# A minibinder for the CBM20 domain of glucoamylase P

The target was the CBM20 domain of Amorphotheca resinae glucoamylase P: VTSSCQVSITFNINATTYYGENLYVIGNSSDLGAWNIADAYPLSASAYTQDRPLWSAAIPLNAGEVISYQYVRQEDCDQPYIYETVNRTLTVPACGGAAVTTDDAWMG

The starting design was an 84-residue minibinder: GKVTFTAEIEGLDVEIEVTDDEVIITVDDDTLLFRNDPERIRENKRKIIESGKPNTGQAREHLQDPEIMAELMEAAEKGIELYQ

Modelled complex:
């Protein structure tokens, strides 16, 4: 039986940014924009510090799904999007499984 | 190549460090990083003034006031000018 539940995946990435830059996660899931950059999921820098340049978002994803994803940055003055050069994957846990948190670092 | 300045902006003690590549602004315990690119800084400043909102996801309390952010960016621009 395919799962009908979602499991929260916390995407944590350390990325030092210049003021005006924002980070996003994009991926194969519709919840990650289905690789459409206009629908990429924005990350939060609310816990960002110089010593721990953390960008984070907790995103409900479908249990059991194999997620392919990349991080993207853009300076919010109409600059081009810059994609990470690394392809990343994870498998969303089954229903009732433990929440997952990534511990990523920007791979330019 | 490094020059450091201090200033007081809206009651906040501000330290500004300029190098060839970057401008680093320290406000209390928070650090803001800018490219040493005055045109880019002016464009970001214009967007904040026009929108009335910060243009970054870094949403610390003193950074949510667009007037304070604009003044910090002006200080960065002046720092770059003096560095040159």
């Amino acid at each position: 039986v395919t799962s009908s539940c979602q499991v929260s995946i916390t995407f944590n990435i350390n990325a030092t940014t210049y003021y005006g830059e924002n980070l996003y996660v994009i991926g194969n899931s519709s919840d990650l924009g289905a690789w459409n950059i206009a629908d990429a999921y924005p990350l939060s820098a609310s816990a960002y510090t110089q010593d721990r340049p953390l960008w984070s978002a907790a995103i409900p994803l479908n249990a059991g799904e194999v997620i392919s994803y990349q991080y993207v940055r853009q300076e919010d003055c109409d600059q081009p999007y810059i994609y990470e050069t690394v392809n990343r994957t994870l498998t969303v846990p089954a229903c009732g499984g433990a929440a997952v948190t990534t511990d990523d670092a920007w791979m330019g | 190549g490094k020059v450091t300045f201090t200033a007081e902006i809206e009651g906040l003690d501000v330290e500004i460090e300029v190098t060839d590549d970057e401008v680093i602004i320290t406000v209390d315990d928070d650090t803001l990083l800018f490219r040493n690119d005055p045109e880019r800084i002016r464009e970001n400043k214009r967007k904040i003034i026009e929108s009335g909102k910060p243009n970054t996801g870094q949403a610390r309390e003193h950074l949510q006031d667009p007037e304070i952010m604009a003044e910090l960016m002006e200080a960065a621009e002046k720092g770059i000018e003096l560095y040159q």

The site consisted mostly of loops. The target's Y19 paired its backbone with binder L33 on strand 4 and lay among binder F34, I48, N55, T56, M69 and M73. Next door, the target's Y18 met binder E22, L33 and R35. The site also had an acidic side, where target E21 and E75 formed salt bridges with binder R35, and target E75 engaged binder R40 and N44 as well.

All structures and binding outcomes here were computed, not measured. Each variant was made from, and compared with, the working design, meaning the best one so far.

1. A7V/N36K/T56A left predicted binding about the same. Binder positions 7 and 36 had no lasting contact with the target before or after. In the loop, T56 had rested against target Y19, whereas alanine only grazed target N22. Binder Q58 now reached that tyrosine, perhaps making up the difference.

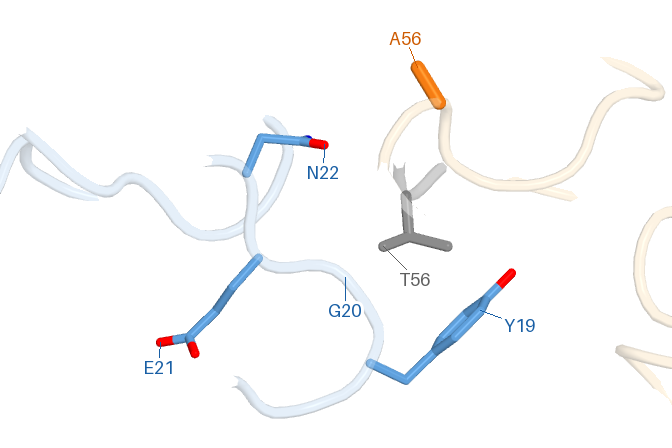
T56A is shown with the old side chain in gray, the new one in orange, and target Y19, G20, E21 and N22 in blue. Dashes in these pictures mark polar contacts in a single prediction; the text goes by what most predictions agree on, which may be fewer bonds.

2. With R35L/N55T/T56V, computed binding went down. Leucine on strand 4 still touched target Y18 but, being uncharged, could not bridge to target E21 and E75. Binder R40 lost its salt bridge too. In the loop, T55 bonded to target Y19 through its backbone, while V56 lost contact with that residue. Poorer charge pairing may have contributed, though no substitution was isolated.

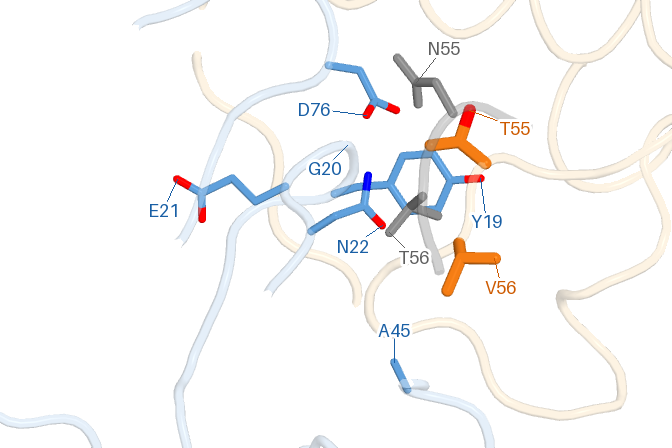
N55T and T56V appear beside target Y19, G20, E21, N22, A45 and D76.

3. T31H/L33M/R35H, all on strand 4, ranked level with the working design. H31 added a hydrogen bond to target Q50, and M33 preserved the backbone pairing with target Y19. H35 stayed against target Y18 without arginine's salt bridges, which suggested that those bridges were dispensable or could be offset.

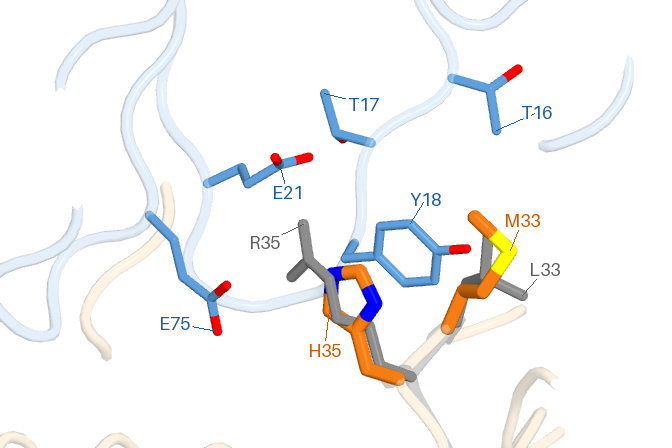
L33M and R35H are drawn with target T16, T17, Y18, E21 and E75.

4. H62R was computed to be neutral. Neither histidine nor the longer arginine made steady contact with the target from this loop position, so the added charge apparently had nothing to act on.

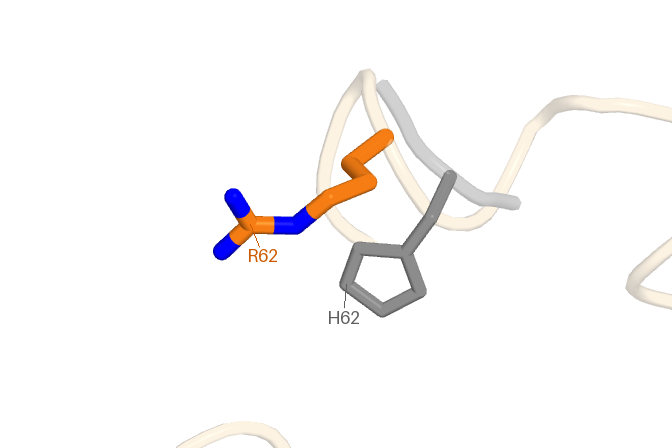
H62R is shown with no target residue close enough to draw.

5. For N55A alone, predicted binding was slightly weaker. Alanine stayed against target Y19 and also touched target G20, but the hydrogen bond to the tyrosine now came from the loop's backbone. That replacement may explain why removing the amide cost so little.

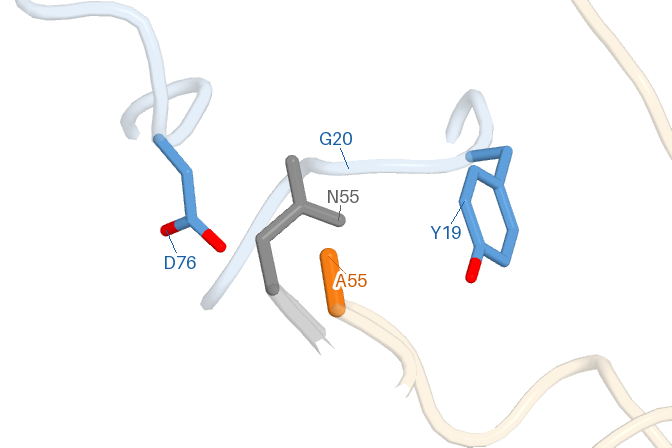
N55A appears near target Y19, G20 and D76.

6. F34R/K47Y/T56H ranked far worse. Binder F34 and T56 had flanked target Y19, and K47 on helix 1 had touched target C77. The new complex could not be modelled reliably, so its contacts were unknown. Replacing a phenyl ring beside the tyrosine with a charge was a plausible cause, but the other substitutions could not be excluded.

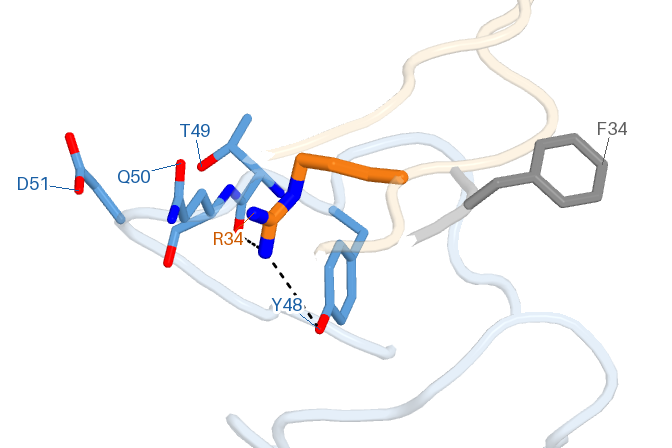
F34R is shown with the earlier binder overlaid on the new pose, beside target Y48, T49, Q50 and D51.

7. R35V/P54I/M69W was computed to be highly unfavorable. Binder R35 had spanned target Y18, E21 and E75, while M69 on helix 2 and, faintly, P54 in the loop had touched target Y19. No trustworthy binding arrangement emerged. Tryptophan might have crowded the tyrosine, or losing proline might have loosened the loop.

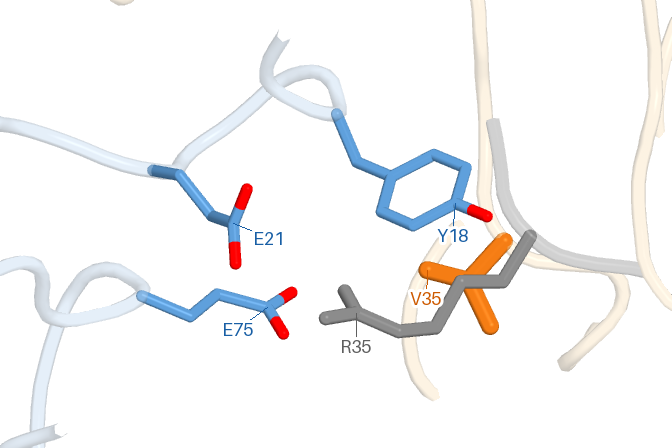
R35V is drawn with target Y18, E21 and E75.

8. N55A/T56P made no appreciable difference to computed binding, so the starting sequence remained the working design. A55 again bonded to target Y19 through its backbone, while P56 left that tyrosine and merely brushed target N22. As in the first variant, the threonine's contact seemed expendable.

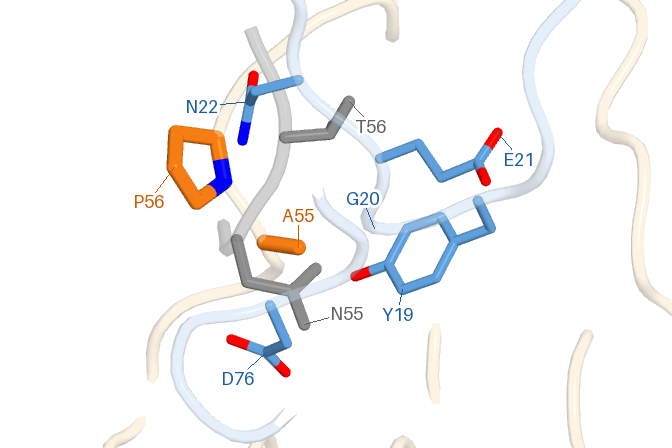
N55A and T56P appear with target Y19, G20, E21, N22 and D76.

9. L32I/N44Q/N55A gave stronger predicted binding and became the working design. On strand 4, I32 settled against target Y19, which leucine had scarcely reached. On helix 1, N44 had hydrogen-bonded to target E75; glutamine, one methylene longer, also reached target D76 and the backbone of target Y19. A55 made its familiar backbone bond. Since N55A alone had ranked slightly worse, the gain probably came from I32, Q44 or the combination.

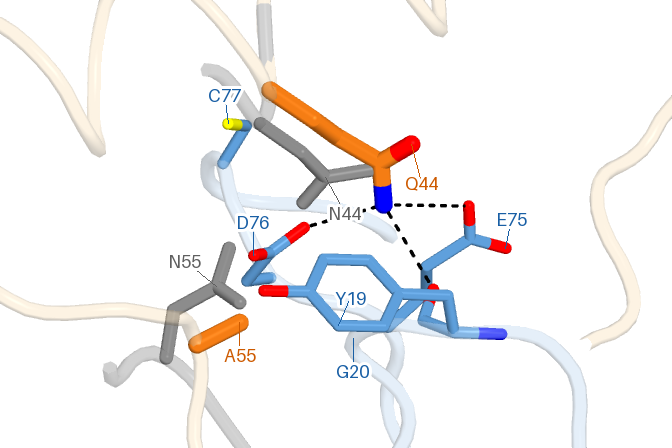
N44Q and N55A are shown among target Y19, G20, E75, D76 and C77.

10. R40S was expected to reduce affinity. From helix 1, arginine had formed salt bridges with target E75 and D76, bonded to the latter's backbone and lain against target Q79. Serine barely reached target E75. This lone substitution suggested that the acidic patch favored a long, positively charged partner here.

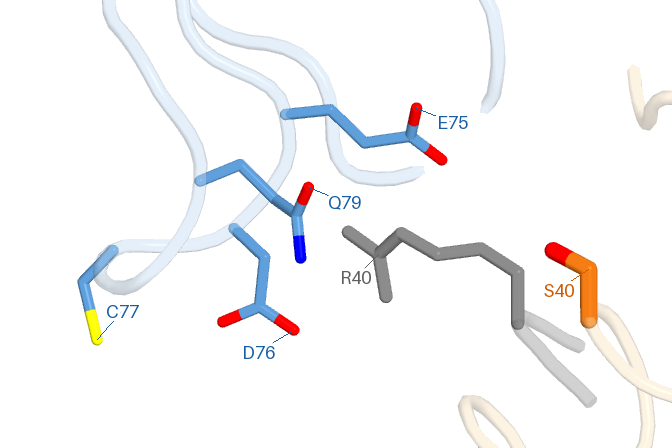
R40S is drawn with target E75, D76, C77 and Q79.

11. With R35H/Q44Y/G57V, computed binding went down sharply. The working design had used R35 for salt bridges, Q44 for hydrogen bonds to target Y19, E75 and D76, and the G57 backbone for a bond to target N22. The variant could not be placed on the target with any certainty. Because R35H had been tolerated in other company, the likelier causes were a bulky ring at 44 or lost loop flexibility at 57.

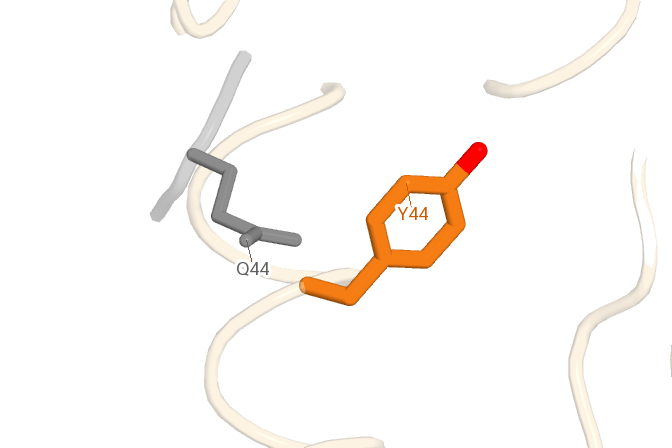
Q44Y is shown with the earlier binder overlaid on the new pose and no target residue near enough to draw.

12. P38I/M73L ranked slightly better and was carried forward. Position 38 on helix 1 had no stable target contact with either side chain, and L73 on helix 2 touched target Y19 as methionine had. Binder Q44 gained side contact with that tyrosine but lost its bond to target E75, while binder I32 and I48 eased away from the ring. These mixed changes did not clearly explain the small gain.

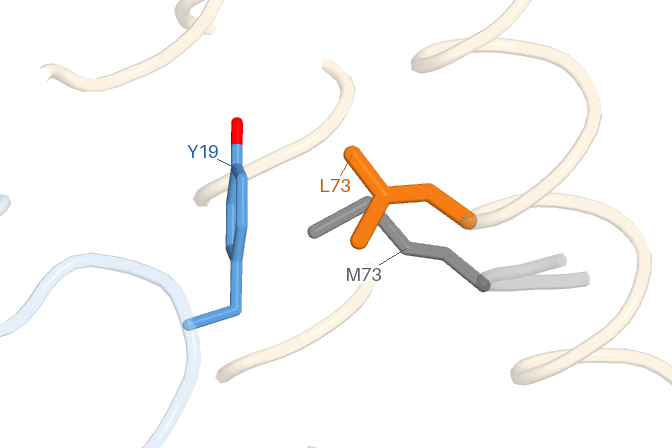
M73L appears beside target Y19.

13. Predicted binding held steady with E22V/S51T, which was not kept. On strand 3, valine retained contact with target Y18 but gave up glutamate's hydrogen bond to it. Binder position 51 stayed out of the interface, and the nearby loop exchanged some contacts for others. The lost bond did not appear essential.

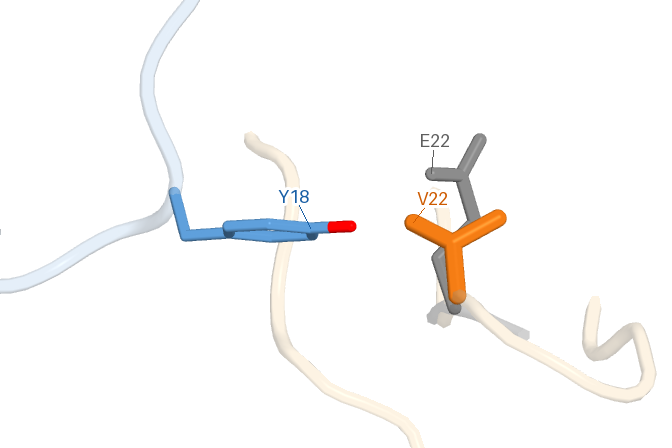
E22V is drawn next to target Y18.

14. I48L was computed to be favorable and joined the working design. Both isomers only skimmed target Y19 from helix 1, so the effect was probably indirect. Binder I32 and T56 regained contact with that tyrosine, and A55 paired backbones with target G20, although the loop's bonds to target N22 and the R35 bridge to target E21 disappeared. Moving the side chain's branch point may have let its neighbors fit more closely.

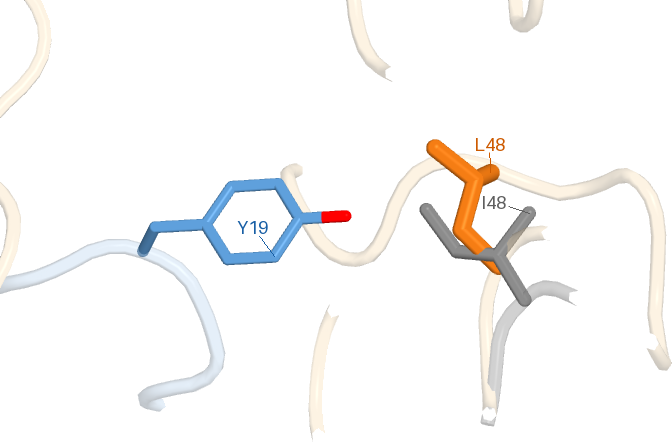
I48L is shown with target Y19.

15. T31Q ranked about the same and was set aside. Threonine on strand 4 had touched and hydrogen-bonded to target Q50. Glutamine kept the contact but bonded through its backbone, as binder D29 now did too, in an apparently even trade.

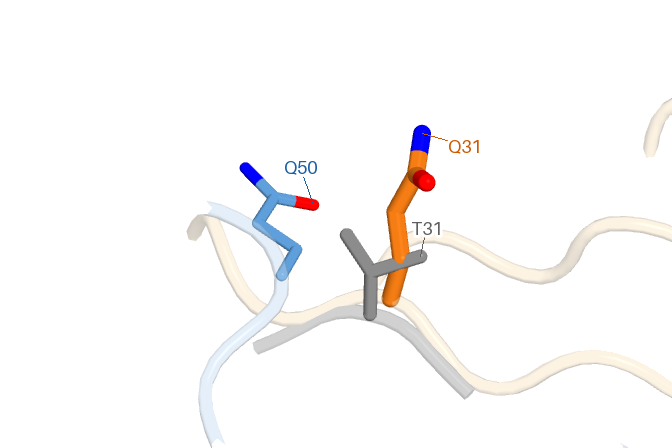
T31Q appears beside target Q50.

The best design overall was variant 14, which carried L32I/P38I/N44Q/I48L/N55A/M73L and ranked far better than the start. Its sequence was: GKVTFTAEIEGLDVEIEVTDDEVIITVDDDTILFRNDIERIREQKRKLIESGKPATGQAREHLQDPEIMAELLEAAEKGIELYQ

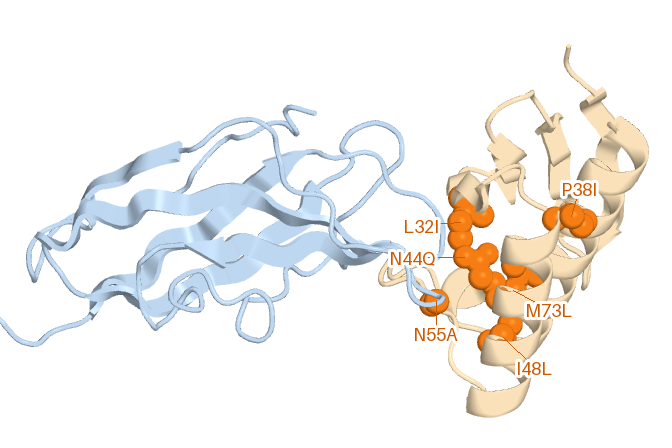
The final complex is shown with the target in pale blue, the binder in pale orange, and side chains that differ from the start as orange spheres.

So what did this target want? Above all, the predictions favored a snug, mostly hydrophobic pocket for target Y19, built from binder I32, F34, M69 and L73, with leucine at nearby position 48. Backbone hydrogen bonds from binder L33 and A55 held the same target loop, while binder positions 22, 33 and 35 covered target Y18. Facing target E75 and D76, the predictions favored a long cation at binder position 40, and the best designs had a long, neutral amide at 44.

Binder positions 22, 31, 56 and 62 tolerated some change without predicted gain. The clearest thing to avoid was shortening R40 to serine. More tentatively, since these substitutions came only in combinations, the predictions argued against an aliphatic residue at 35, a charge at 34, large aromatics at 44 or 69, and branched replacements for the loop's P54 and G57.